# Side-chain replacements in a nanobody against a PepSY-like protein

The target was a beta-lactamase-inhibitor-like, PepSY-like protein from Chitinophagaceae: MKKLFIAAAMLVSLSSFAGPGVDEELERHFRETFPAANAIKWYDSKEGYEVFFTLNNIQCRIQYDADGTMKTMRRDYTKESLPMFITGAVNKKYPGKKIFGVTELTTPSGLQYHIVLQDEKSWYFVDGTSGGDLSLNHKLHKN

The starting binder was a nanobody of 113 residues: QVQLQESGGGLVQPGGSLRLSCAASGTINFSDDVGWYRQAPGKERELVASILRFGVTVYAESVEGRFTISRDNVKNTLYLQMNSLKPEDTAMYYCRDPFTRSWGQGTQVTVSS

Predicted structure:
């Protein structure tokens, strides 16, 4: 008649309900902010938490500091999800180059784009501001 | 912020090989377009190799065929395998996620006889 003391060990198992060490309050806040997020995976680090998820078929990740404040958000996507005014700026400055992929980063200091373009001869690595200012960072010849 | 730590550099004779490693602190996975850069004394930092979306690898002309970039998603580590090293490959080598605002310490590669 002492099997009820195993229930205390199951309460410890319930504390793992919030995933691998993530605060239950942070997970609730995340789900309230991104109710359509799926494929959610949480990770601890010395500096806080990171969550990977999919939202509207876009691969996303957020870094939180130890107190649960969002530090960065990254979105990895293709040309279909790039805002139209950024796509327009790309087409104007780099005519004839195809958008291969986009990494979008949001920090407290603002939103930035890292855009990979290509043509028959070269790869182009372009940095972009939220205002559509584009600059070429690197160029590599295709072999 | 994401901090990157490079390792695996050293002194090697011409024709030798080294394998560089890159670990990230504050993130579990690298972004697409993560890459290796190098800076020789008196020169500007240059992109050496990158892994793009869908696993497409790209290389600077000077290292094509000699260097191989790879990523181990289980270990969350970026590698640069460097074969047939030449004196002109002597540089400080850095890994970088496209939005890292600062460069780490890097790892020194020195190719001399």

The site lay across the target's β-strands. The binder's CDR1 loop faced target Phe52, Arg61 and Arg74, CDR3 lay around target His114, and CDR2 met an aromatic patch of target Phe100, Trp123 and Phe125. Numbering is sequential along each chain and follows no antibody scheme. All structures were predicted, and all binding outcomes were computed from them rather than measured. Each variant was made from, and compared with, the best design so far, called the reference.

1. Ser31→Ile/Phe99→Tyr replaced a serine hydrogen-bonded to target Arg74 and a ring lying against target residues 103–105 and 112–114. The prediction suggested that the pair left affinity far lower. Binder Ile31 only grazed the arginine, while Tyr99 moved toward target Arg61 and Gln63 and hydrogen-bonded to target Thr72. Either the lost serine bond or the displaced ring could have been responsible.

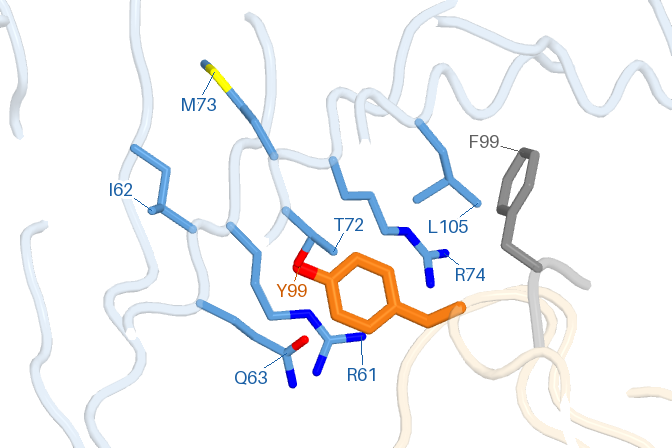
Phe99→Tyr, with the old side chain gray, the new one orange, and target residues including Arg61, Thr72 and Arg74 blue. Dashes in these pictures mark polar contacts in a single prediction; the text counts only contacts that most of the models share.

2. Val56→Asn altered a CDR2 residue that rested on target Phe100. With this replacement, predicted binding fell sharply against the reference. No reliable pose emerged, so the contacts could not explain the loss.

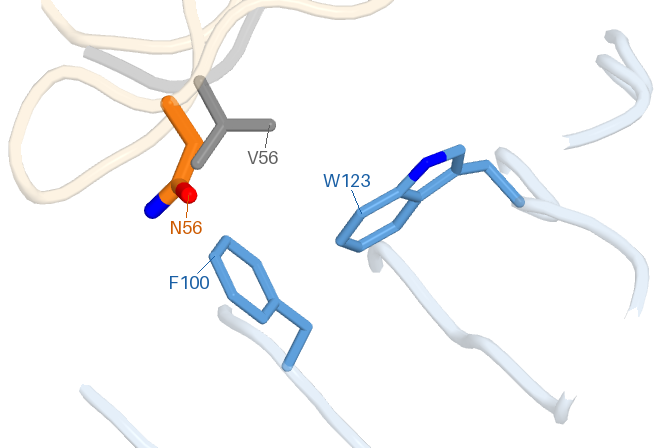
Val56→Asn with target Phe100 and Trp123.

3. Phe30→Leu/Leu52→Tyr changed a ring that brushed target Arg61 and a leucine set into the aromatic patch. The computed outcome was a large loss of binding. The pose shifted, leaving binder Leu30 without a steady partner and Tyr52 against target Phe125 and Leu140. Tyrosine may have been too bulky for the leucine's place, although its effect was not isolated.

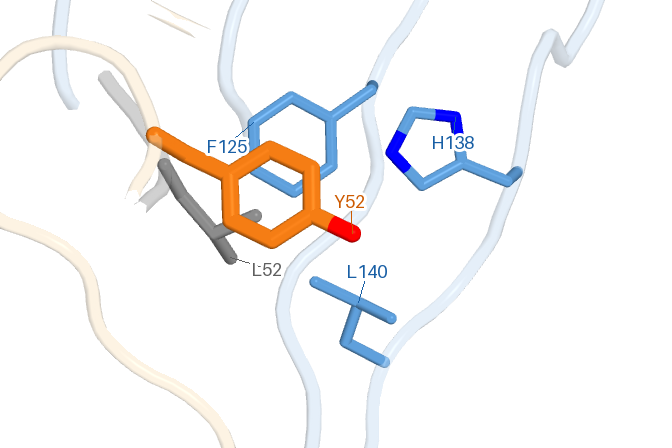
Leu52→Tyr with target Phe125, His138 and Leu140, the old binder overlaid on the new pose.

4. Ile28→Phe/Phe99→Tyr replaced an isoleucine touching target Tyr43 and Glu50, along with the CDR3 ring beside target Leu105 and His114. The modeled complex suggested much looser binding. Binder Phe28 merely skimmed target Glu50 and Arg61, and Tyr99 lay against only target Arg74 and His114. Both larger side chains apparently fitted less closely than their predecessors.

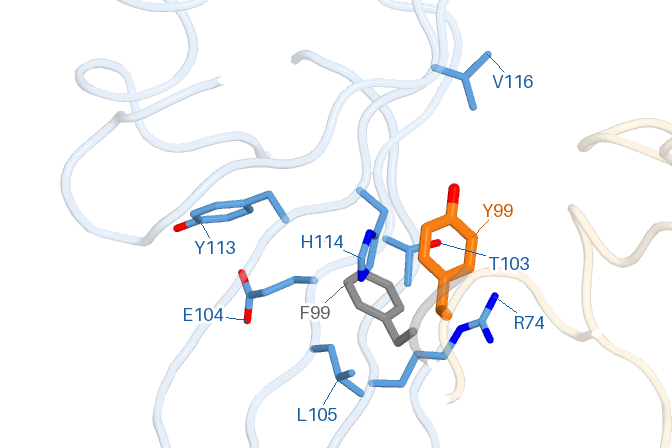
Phe99→Tyr with target Arg74, Thr103, Leu105 and His114.

5. Asp32→Asn changed a CDR1 carboxylate that lay close to target Asp76. According to the prediction, it made the binder better at holding the target. Asn32 lightly touched target Asp76 and Thr103, and binder Thr27 gained contact with target Tyr43. Because asparagine keeps aspartate's shape without its charge, relief of repulsion was the likely cause. This variant became the reference.

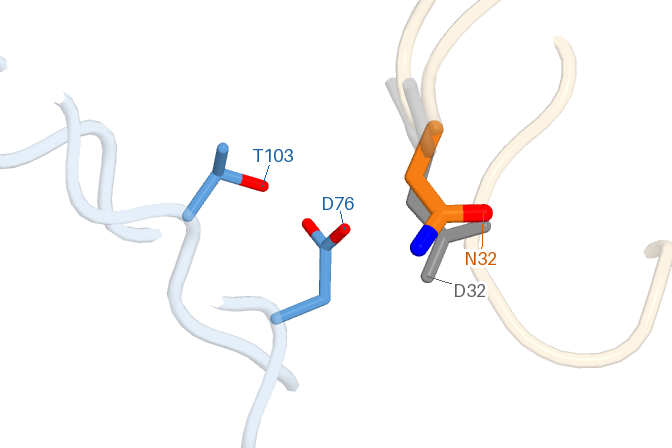
Asp32→Asn with target Asp76 and Thr103.

6. Phe30→Trp/Pro98→Leu replaced a residue whose backbone hydrogen-bonded to target Arg61 and a CDR3 proline resting on target His114. The pair appeared to leave predicted affinity much lower. In a shifted pose, Trp30 met target Lys41, Phe52 and Arg61, and Leu98 met target Phe125. Binder Asn29 and Ser31 lost their hydrogen bonds to the target arginines, which perhaps outweighed a new salt bridge from binder Arg101 to target Asp127.

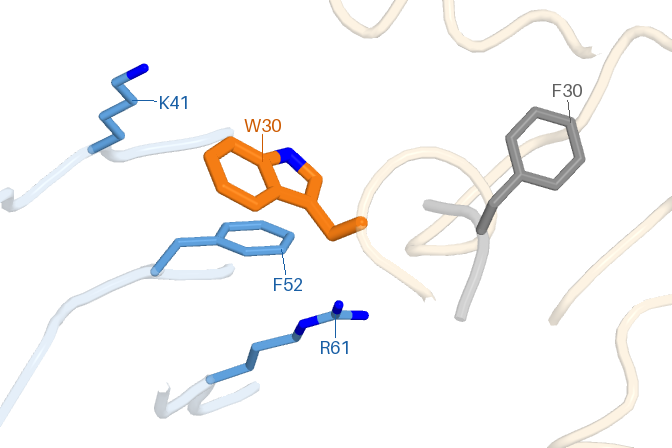
Phe30→Trp with target Lys41, Phe52 and Arg61, the old binder overlaid on the new pose.

7. Phe54→Ile/Asp97→Trp changed a CDR2 ring touching target Phe100 and a CDR3 aspartate salt-bridged to target Arg74. Computed binding dropped far below that of the reference. The binder could not be placed with confidence. Exchanging a paired charge for a bulky indole was a plausible but unproven cause.

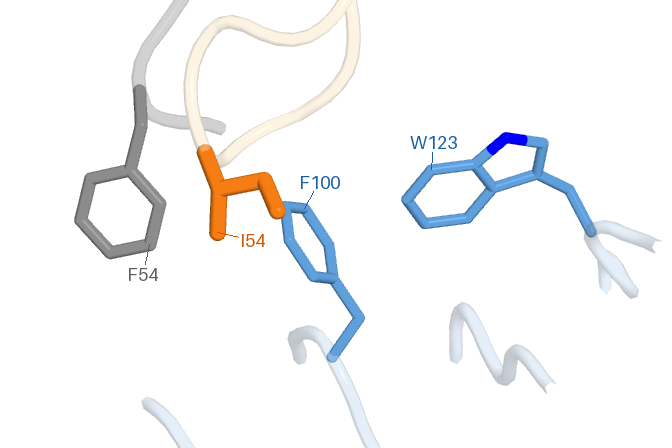
Phe54→Ile with target Phe100 and Trp123, the variant overlaid on the earlier pose.

8. Ile28→Leu/Pro98→Val altered residues lying against target Glu50 and His114, respectively. The predicted outcome was a large loss of binding. Leu28 found no lasting contact, and Val98 only grazed target Phe125. Binder Ser31 and Asp33 also lost their hydrogen bonds to target Arg74 and His114, suggesting that modest changes of shape had disturbed neighboring interactions.

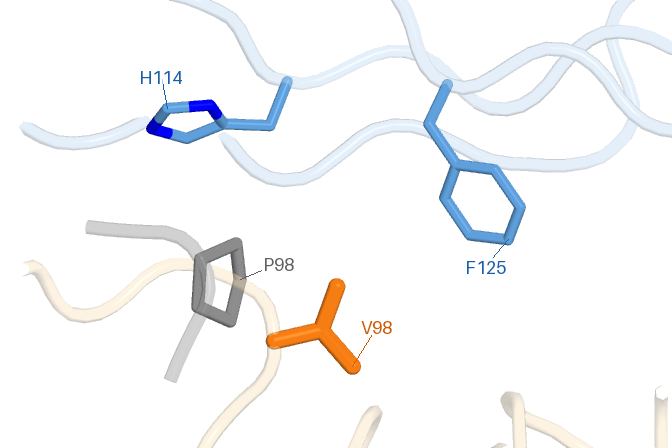
Pro98→Val with target His114 and Phe125.

9. Ser31→Val/Phe99→Tyr replaced the serine bonded to target Arg74 and the ring seated on target Thr103, Leu105, Tyr113 and His114. The modeled complex pointed to greatly loosened binding. Val31 touched target Phe52 instead, while Tyr99 kept most of the ring's partners. Valine's inability to make the serine's hydrogen bond may have contributed, as may the lost bond between binder Asp33 and target His114.

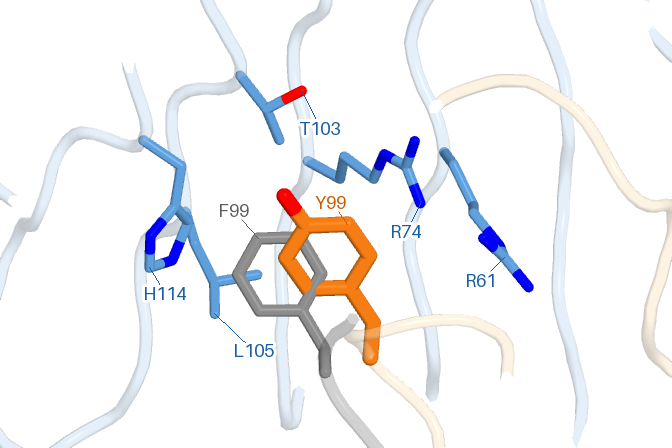
Phe99→Tyr with target Arg74, Leu105 and His114, the old binder overlaid on the new pose.

10. Phe99→Tyr alone added a hydroxyl to the ring lying on target Thr103, Leu105, Tyr113 and His114. By the prediction, it made the binder far worse at holding the target. No dependable pose was found. The replacement was thus harmful by itself, possibly because the ring's seat had no room for a hydroxyl.

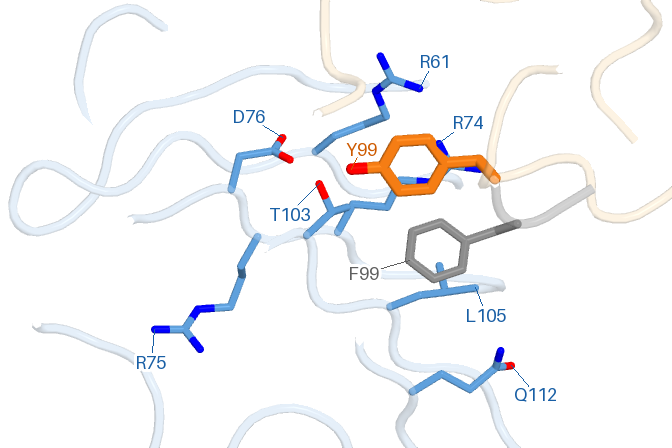
Phe99→Tyr with target Arg74, Thr103 and Leu105, the variant overlaid on the earlier pose.

11. Val56→Asn/Val58→Gly changed two CDR2 valines, the first on target Phe100 and Trp123, the second on target Trp123 and Leu140. The pair seemed to leave computed affinity higher. Asn56 kept its predecessor's partners, while Gly58 made only glancing contacts. Elsewhere, binder Val2 reached target Glu50 and Phe52, and binder Asn32 bonded to the backbone of target Tyr77. Since Val56→Asn alone had fared badly, glycine may have let the loop settle differently, although that earlier variant also lacked Asn32. Both replacements were carried forward.

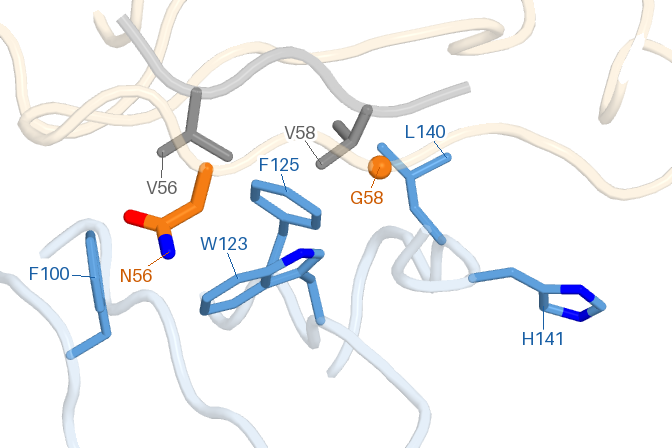
Val56→Asn/Val58→Gly with target Phe100, Trp123, Leu140 and His141.

12. Leu52→Arg/Thr57→Lys replaced the leucine on the aromatic patch and a threonine hydrogen-bonded to target Trp123 and Asn143. With this pair, predicted binding was down steeply. No trustworthy pose remained to inspect, but burying a charge among the aromatic rings would probably have been costly.

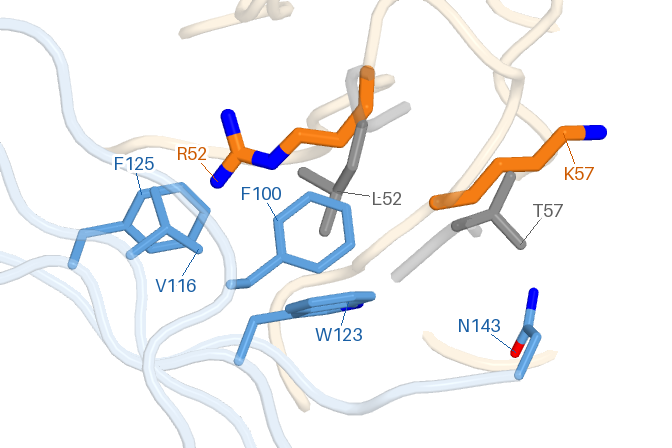
Leu52→Arg/Thr57→Lys with target Phe100, Trp123, Phe125 and Asn143.

13. Phe54→Val/Asn56→Ile altered two residues on target Phe100, the second also touching target Trp123. The modeled outcome was a large loss of binding. Ile56 retained both partners, but Val54 had no steady contact, and binder Val2 lost its hold on target Glu50 and Phe52. The local contacts offered no clear explanation for so large an effect.

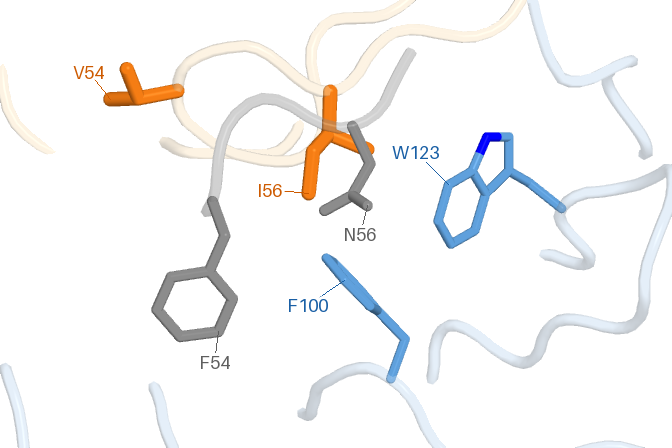
Phe54→Val/Asn56→Ile with target Phe100 and Trp123.

14. Pro98→Leu replaced a proline that lay on target Thr103 and His114 and made a backbone hydrogen bond to target Arg74. The modeled complex suggested essentially unchanged binding. Leu98 moved to target Phe125, and binder Ser31 lost its bond to target Arg74. A new salt bridge from binder Arg53 to target Asp76 may have compensated. The reference kept its proline.

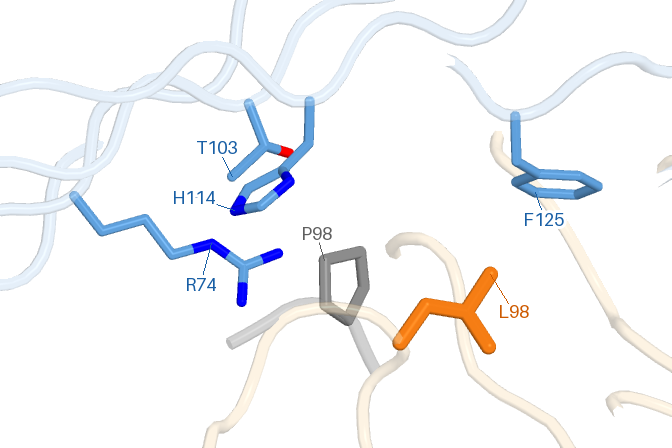
Pro98→Leu with target Arg74, Thr103, His114 and Phe125.

15. Phe30→Ser/Phe54→Ser exchanged rings resting on target Gln59 and Phe100 for small polar side chains. According to the prediction, the binder became better at holding the target. Ser30 lay against target Phe52 and hydrogen-bonded to target Arg61, while Ser54 still touched target Phe100. The new bond may have helped, though neither serine was tested alone. This variant became the reference.

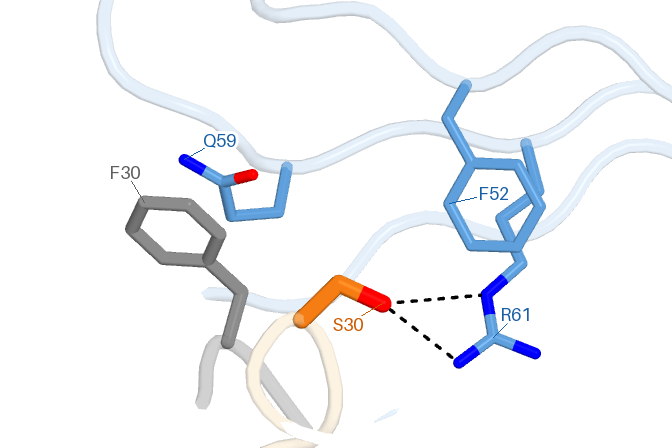
Phe30→Ser with target Phe52, Gln59 and Arg61.

16. Asp97→Tyr/Phe99→Ser replaced the aspartate, now salt-bridged to target Arg61 and Arg74, and the ring spanning target residues 103–105 and 112–114. The pair appeared to leave predicted affinity lower. Tyr97 had no stable partner, and Ser99 reached only target His114. Lost charge pairing and lost packing were both plausible causes.

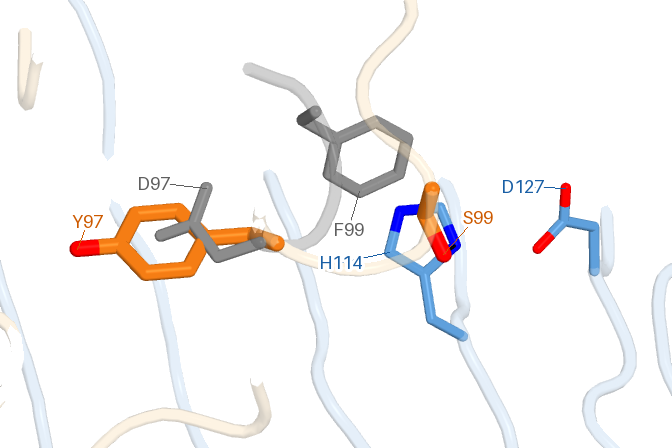
Asp97→Tyr/Phe99→Ser with target His114 and Asp127, the old binder overlaid on the new pose.

17. Ser31→Gln lengthened a side chain that hydrogen-bonded to target Arg61 and Arg74. Computed binding was down against the reference. Gln31 lay on target Phe52 without either bond, and binder Asn32 lost its bonds to target Asp76 and Tyr77. Polarity alone was apparently not enough, and the position seemed to suit a short side chain bearing a hydroxyl.

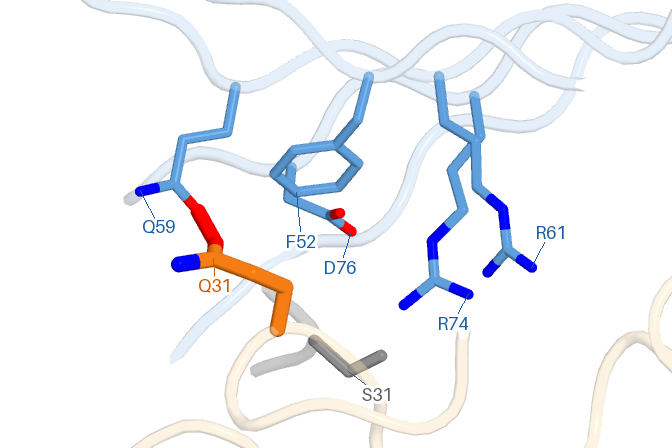
Ser31→Gln with target Phe52, Arg61, Arg74 and Asp76.

The best design was variant 15, which carried Phe30→Ser/Asp32→Asn/Phe54→Ser/Val56→Asn/Val58→Gly. It had a confidently modeled interface and was predicted to bind far better than the starting nanobody.

Its sequence was: QVQLQESGGGLVQPGGSLRLSCAASGTINSSNDVGWYRQAPGKERELVASILRSGNTGYAESVEGRFTISRDNVKNTLYLQMNSLKPEDTAMYYCRDPFTRSWGQGTQVTVSS

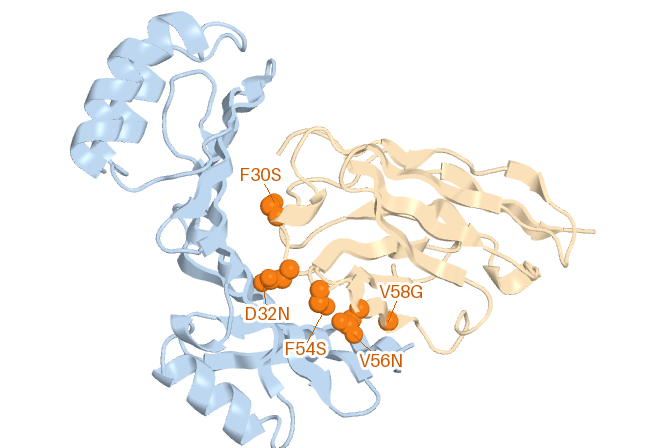
The final complex, with the target pale blue, the binder pale orange and the side chains that differ from the start as orange spheres.

Around target Arg61, Arg74 and Asp76, the predictions favored small polar side chains and complementary charge. Binder Ser30 and Ser31 supplied hydrogen bonds, Asp97 paired with both arginines, and neutral Asn32 served better than an acid. On the target strands bearing Thr103 and His114, they favored phenylalanine at binder position 99, supported by Asp33 and Pro98, although leucine was tolerated at 98 in one background.

At the aromatic patch and its edge, the favored binder packed with Leu47 and Leu52 and made backbone hydrogen bonds through Thr57 and Tyr59. Its Ser30/Ser54 and Asn56/Gly58 were supported only as pairs. The predictions argued most directly against an acid at binder position 32, tyrosine at 99, glutamine at 31 and Asn56 alone in the starting design. Less directly, through paired replacements, they argued against changing binder Ile28 or placing a hydrophobic residue at 31, a bulky or charged one at 52, or an aromatic one at 97.